# Fitting a minibinder to a Luteibacter transcriptional regulator

The surface this binder covers is largely helical and rich in leucine and valine, with charged residues alongside. It belongs to a predicted transcriptional regulator from Luteibacter, and the binder is an 80-residue helical protein.

Target sequence: MILSDTEMDVLKALWEHSPQSARELHDVLAERTGWAVSTTRTVLERMRQKELVVRDESHGLAVFSPARSKIEVLGESLDHLFRHVLEVSGNVPLSALTGSALLDEKELSELERMLNRRKRRP

Starting binder: MPKFTEEQKRAGALGVAIAFILRMENPGEVSDEEFVKEARKIYDKYLEKQGIKTPESKKGYLEAFDKLAKKYLKALKEIQ

Predicted starting complex, target first:
Amino acid sequence: MILSDTEMDVLKALWEHSPQSARELHDVLAERTGWAVSTTRTVLERMRQKELVVRDESHGLAVFSPARSKIEVLGESLDHLFRHVLEVSGNVPLSALTGSALLDEKELSELERMLNRRKRRP
Amino acid sequence: MPKFTEEQKRAGALGVAIAFILRMENPGEVSDEEFVKEARKIYDKYLEKQGIKTPESKKGYLEAFDKLAKKYLKALKEIQ
Repeated sequence: MILSDTEMDVLKALWEHSPQSARELHDVLAERTGWAVSTTRTVLERMRQKELVVRDESHGLAVFSPARSKIEVLGESLDHLFRHVLEVSGNVPLSALTGSALLDEKELSELERMLNRRKRRP
Repeated sequence: MPKFTEEQKRAGALGVAIAFILRMENPGEVSDEEFVKEARKIYDKYLEKQGIKTPESKKGYLEAFDKLAKKYLKALKEIQ
């Protein structure tokens, strides 16, 4: 599905460093978002309910990790975009992004593998 | 929608994917329309690398991109 800007902000921070407490995430995000720490906790709980993050415990404190890798989220979102929003069939030539600043070669390879795996043969 | 070849549609979808990736990497930093404009510039350069260099040869590819980008922007507005 297509994620909100808020959901992407949180996931982007977690993909760069995880696990993190709500306080640590707040400190990373507060300058750009202006959130109170209580807002960050509320967002994280909603994202946990949506299975976008996983809550765990470290040394007695709640910590959060991404439930899905960047490439898994990108692959699922692009699959949805191509099939249901754009209604384009066949292989989109994502390998053409090799050497761009957008994705590195490892990320492109994993993305291609995921999109080919999600193509059904019903 | 105007008739486009399947190759033009798939290339246009690649262009929209560029906009999507830019947004994912930089959520909320600019408007969704601005992400699409930047993606269009990157897509235009991609066409040239593929040997599609003249305005005439680009026309169908750019028009397909523009049409698909409108669908994408509409979908983004519906989740906001």

All structures and binding effects here are computed, not measured. Each mutant is built on the working design, the best so far, and compared with it. Substitutions always refer to the binder.

## L14A

What happens to binding with L14A? It is predicted to stay put, so leucine is kept. In helix 1, L14 touches target P93, L94 and L97, while alanine reaches only P93. New contacts from binder I21 to target L97 and binder Y46 to target S95 may compensate.

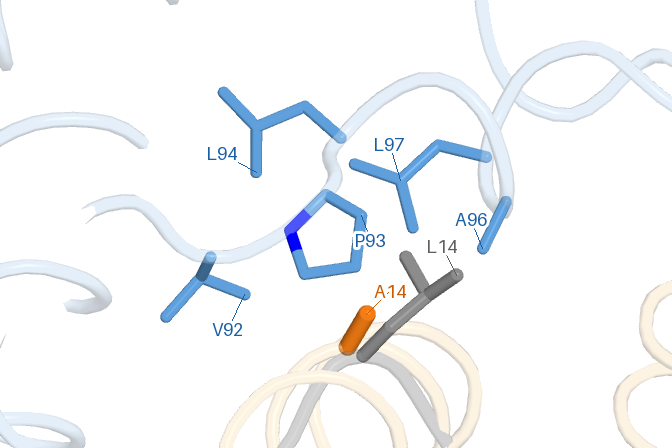
L14A (old side chain gray, new orange) beside target P93, L94 and L97 (blue). Throughout, dashed lines are the polar contacts of just the one model drawn; the description keeps to bonds found in a majority of the models.

## A17L

What is the expected outcome of A17L? Probably diminished binding. Alanine sits against target F82, whereas leucine meets L78 and L97 instead. Binder A13 and L14 also lose target V92 and L94, respectively, suggesting that the extra bulk disturbs how helix 1 sits.

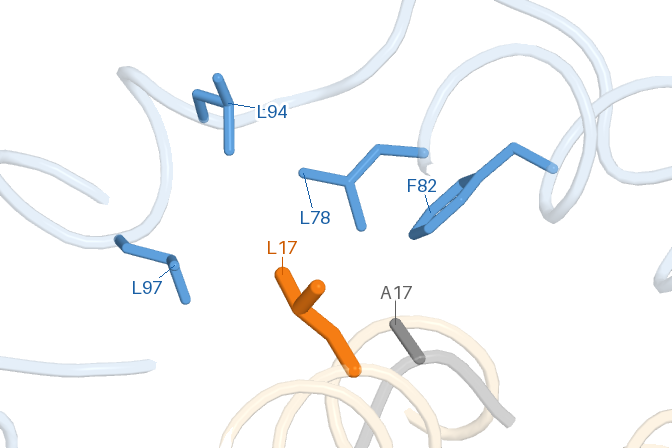
A17L among target L78, F82 and L97.

## R23P

Does R23P make the binder weaker or stronger? Far weaker, by prediction. Arginine forms a salt bridge with target D5, hydrogen-bonds to the L3 backbone and rests against M8. Proline gives all that up, only grazing target K12, and may also distort helix 1.

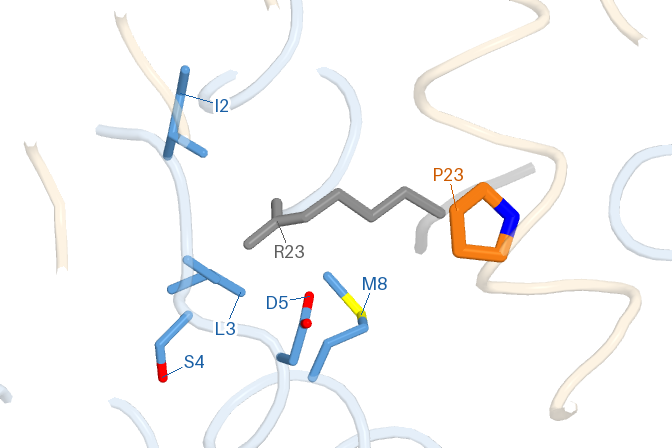
R23P near target L3, D5 and M8.

## P27K/A75R

What's the verdict on P27K/A75R? No real change in predicted binding, and neither substitution is kept. Loop residue 27 trades target D5, M8, D9 and R32 for a salt bridge with target E16. In helix 3, arginine touches target V85 as alanine does. Polar contacts elsewhere come and go, perhaps balancing out.

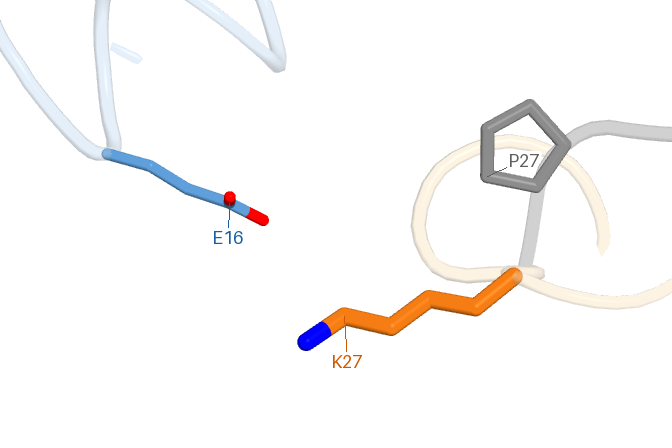
P27K near target E16, with the old binder laid onto the new pose.

## A13G/P27R

Would A13G/P27R outcompete the working design? Plausibly not: they are predicted to be evenly matched, so the starting sequence stays. Alanine nestles against target F82, V88 and V92, while glycine makes only glancing contact. R27 gains salt bridges to target D5 and D9 but approaches the target's positive R32. These effects may cancel.

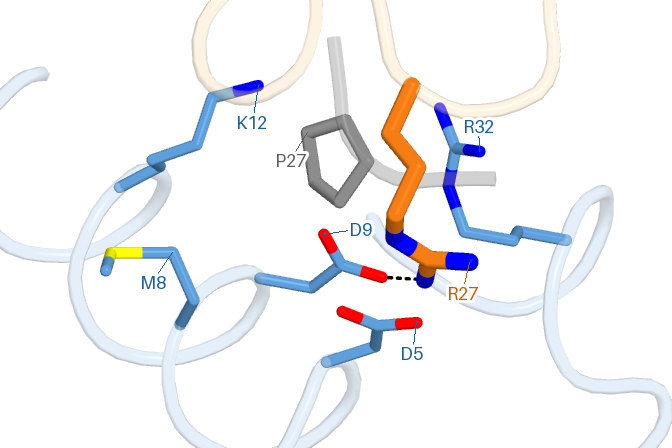
P27R beside target D5, D9 and R32.

## F20L

With F20L, would the binder hold on more firmly? Yes, the prediction is a firmer hold, and this becomes the working design. Leucine keeps target S77 and L78, gives up L74 and reaches I2 and L81. Binder V16 now touches target L81 too. The smaller side chain may let helix 1 settle better into this hydrophobic patch.

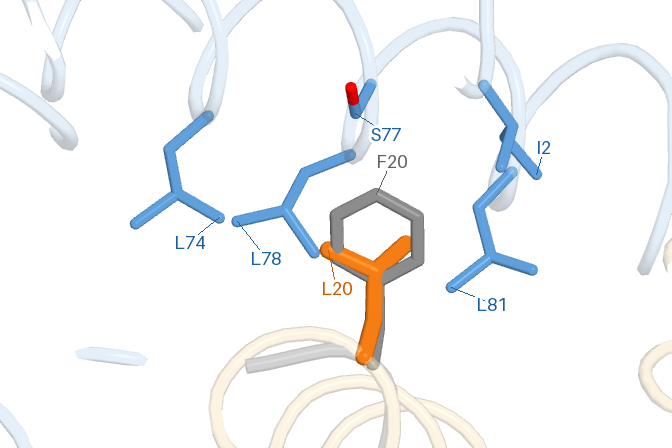
F20L among target I2, L74, S77, L78 and L81.

## G28H/Y72D

How does binding respond to G28H/Y72D? It is predicted to fall sharply. Beforehand, loop residue G28 skims target D5, and Y72 in helix 3 lies against target L81. The mutant cannot be placed reliably, so its contacts are unknown. A charge beside leucine could be costly, but either substitution may be responsible.

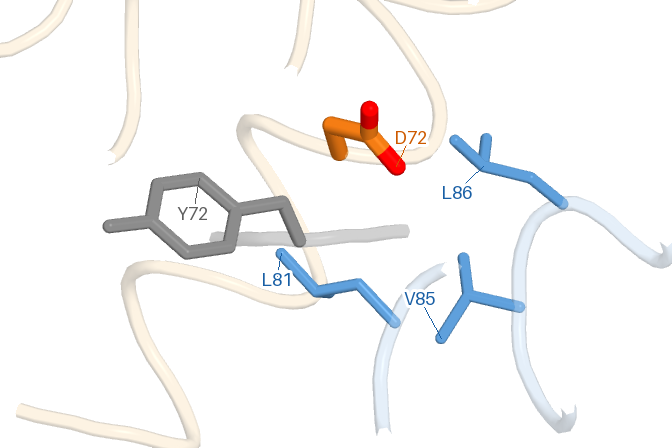
Y72D near target L81, V85 and L86.

## M24F/G28P

What should we expect from M24F/G28P? Improved binding is predicted, and both substitutions join the working design. Near the end of helix 1, phenylalanine keeps methionine's contacts with target M8, W15, V73 and L74, and exchanges K70 for S77. Proline meets target D9 and R32, where glycine only brushes D5.

The backbones of binder R23 and N26 also gain hydrogen bonds to target K12. Better hydrophobic filling and a stiffer loop are both plausible, but this mutant cannot separate them.

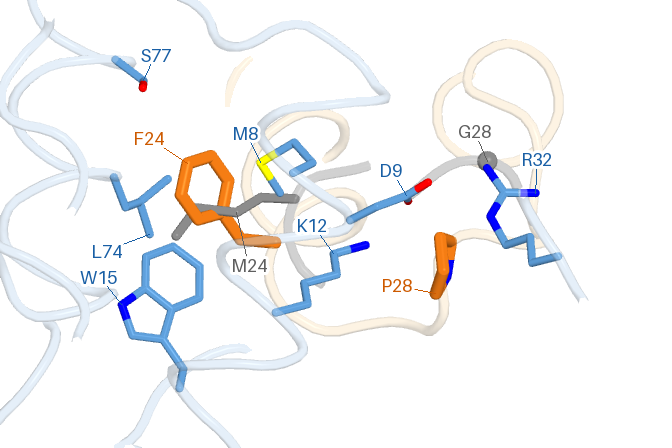
M24F/G28P with target M8, D9, K12, W15, R32 and L74.

## Q80Y

Does Q80Y strengthen or weaken binding? It weakens predicted binding greatly. The terminal glutamine touches target S4 and D5 and hydrogen-bonds to the D5 backbone. Tyrosine loses S4 but still touches and hydrogen-bonds to D5. So modest a change does not explain the size of the drop.

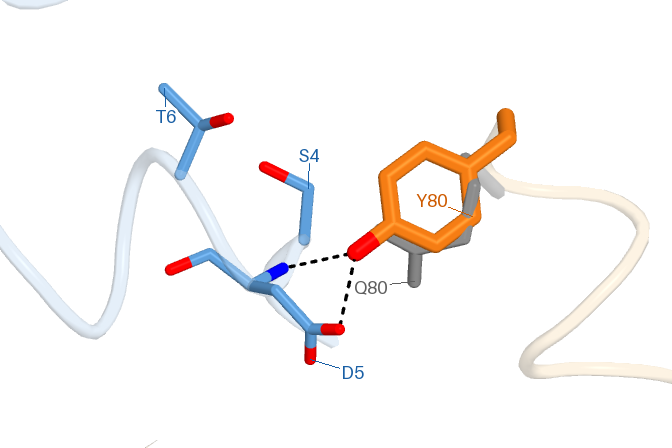
Q80Y beside target S4, D5 and T6.

## L68M

What's the verdict on L68M? Computed binding is essentially unchanged, so leucine stays. Both side chains reach from helix 3 to target L86, a contact that either of these similarly sized hydrophobic residues seems able to supply.

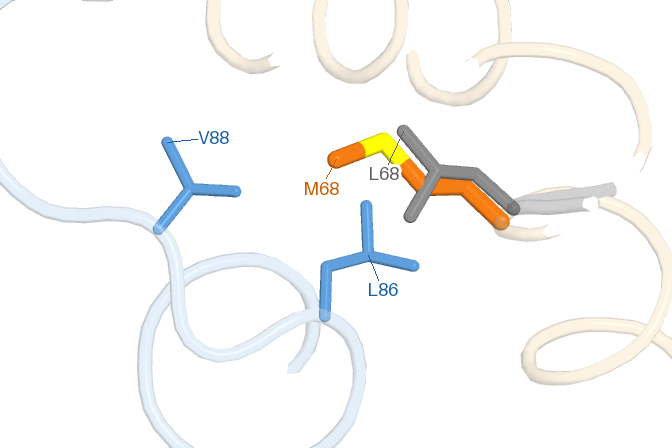
L68M near target L86 and V88.

## V16W/F24L

Would V16W/F24L beat the working design to the target? No, it is predicted to lose by a wide margin. V16 lies against target L81 and L86, and F24 covers the patch around target M8 and W15. The mutant has no trustworthy modelled position. Tryptophan might crowd the interface or leucine might underfill it, but neither effect is isolated.

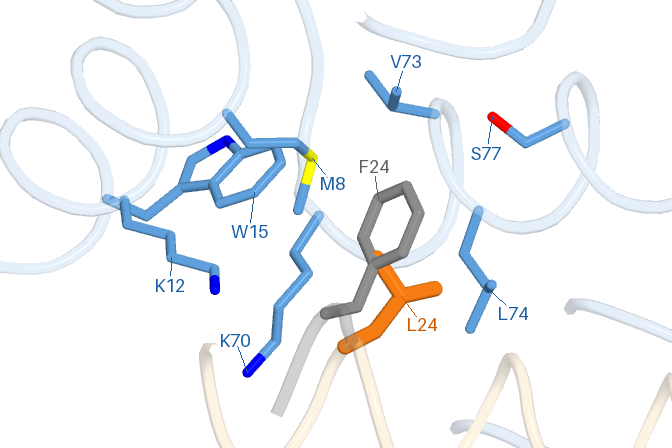
F24L near target M8, W15 and L74, with the mutant laid onto the earlier design's pose.

## L20M/E25K

Would L20M/E25K give a firmer grip? No, the predicted grip is about the same, and neither substitution is carried forward. Methionine keeps target S77, L78 and L81 and adds I2 and L74. Lysine trades a salt bridge with target K70 for one with E107, removing a like-charge pairing, and hydrogen-bonds to the target's L102 backbone. Extra contacts need not mean a better design.

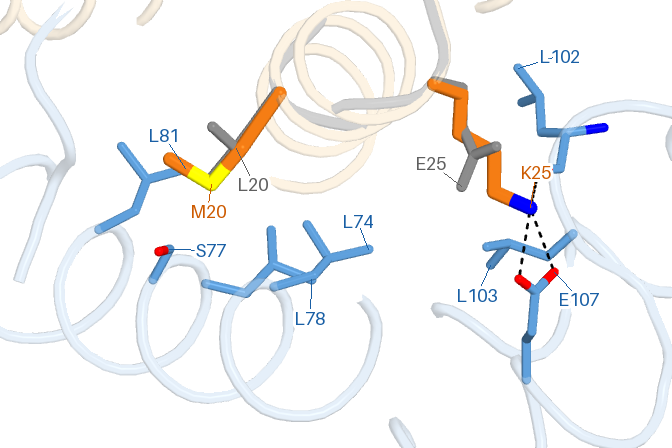
L20M/E25K with target L74, L78, L81, L102 and E107.

## F24W

What happens to binding with F24W? It is expected to drop steeply. Tryptophan reaches target L102 and gains a backbone hydrogen bond to K12, but loses W15 and V73. Binder E25 also loses its salt bridge with target K70. The larger ring may not fit where phenylalanine does.

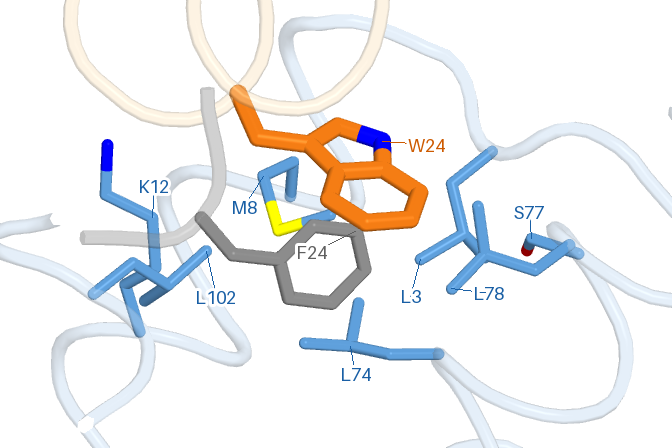
F24W among target M8, K12, L74 and L102.

## F24A

What is the expected outcome of F24A? Probably weaker binding. Alanine retains target L74 but loses M8, W15, V73 and S77, and binder I21 slips off target L74. The patch appears to need a substantial side chain, although shrinking it costs less than enlarging it to tryptophan.

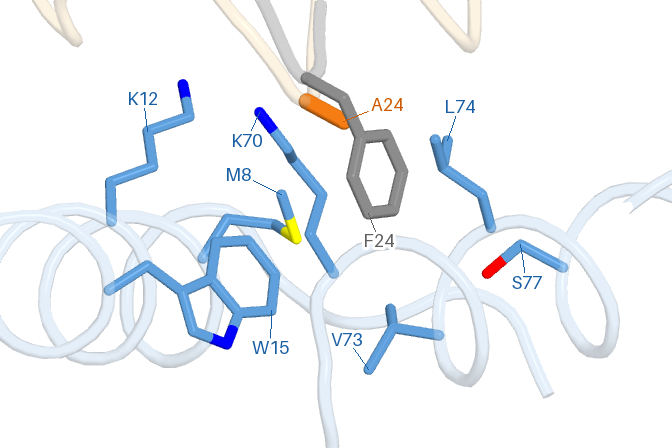
F24A facing target M8, W15, V73, L74 and S77.

## L14I/L20W

Does L14I/L20W make a stronger or a weaker binder? A much weaker one, as modelled. Isoleucine loses target L94, and tryptophan loses target L81. Binder R23 also gives up its hydrogen bonds to target L3 and K12. Since position 14 tolerates alanine in the starting design, bulk at 20 is the likelier cause, though it is not tested alone.

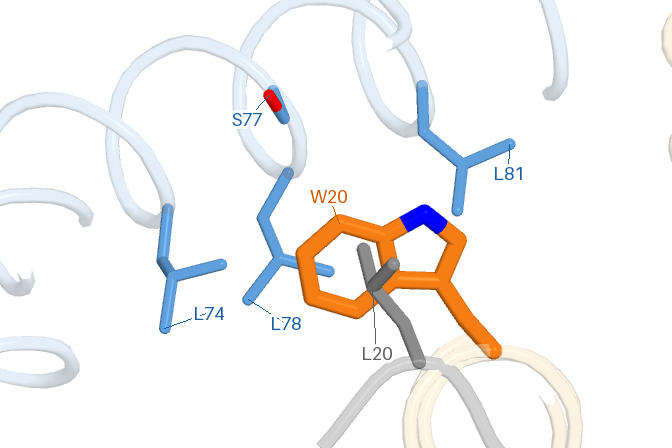
L20W beside target L74, S77, L78 and L81.

## L22N

What's the verdict on L22N? Strongly unfavorable, with far weaker predicted binding. Asparagine still touches target L102, but binder I18 loses that contact and binder A13 loses target V92. A polar amide probably makes a poor replacement for leucine against this greasy surface.

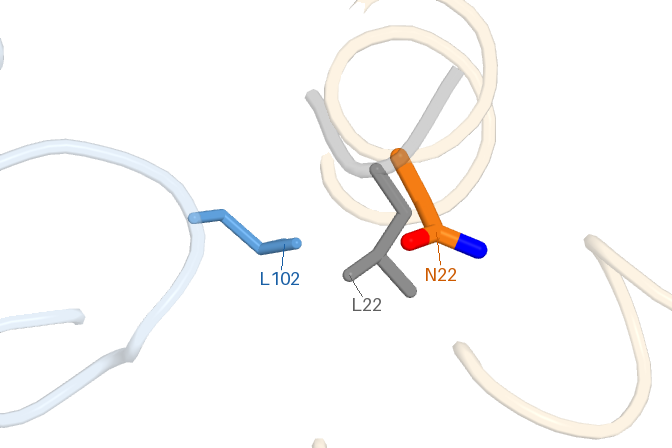
L22N next to target L102.

## F20L/M24F/G28P together

The best design overall carries F20L/M24F/G28P. Its interface is confidently modelled, and it is predicted to bind far better than the starting binder.

Final sequence: MPKFTEEQKRAGALGVAIALILRFENPPEVSDEEFVKEARKIYDKYLEKQGIKTPESKKGYLEAFDKLAKKYLKALKEIQ

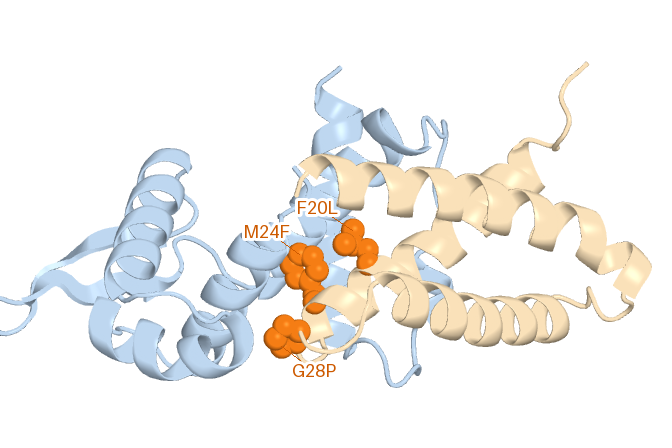
The final complex, with the target pale blue, the binder pale orange and the F20L/M24F/G28P side chains as orange spheres.

## What this target wants

The predictions favor a hydrophobic face on binder helix 1 with carefully matched side-chain sizes. That means alanine at 17 against target F82, leucine at 20 against target L78 and L81, and leucine at 22 against target L102. Methionine at 20 also appears acceptable, at least alongside E25K. At 24, phenylalanine suits the patch around target M8 and W15 better than alanine or tryptophan does.

Around that face, they favor keeping binder R23 and Q80 near target D5, and hydrophobic helix 3 contacts such as leucine or methionine at 68. Proline at 28 is favored in combination with F24.

They argue against leucine at 17, asparagine at 22, proline at 23 and tyrosine at 80. Tryptophan at 16 or 20 and aspartate at 72 also look risky, though that evidence comes only from paired substitutions.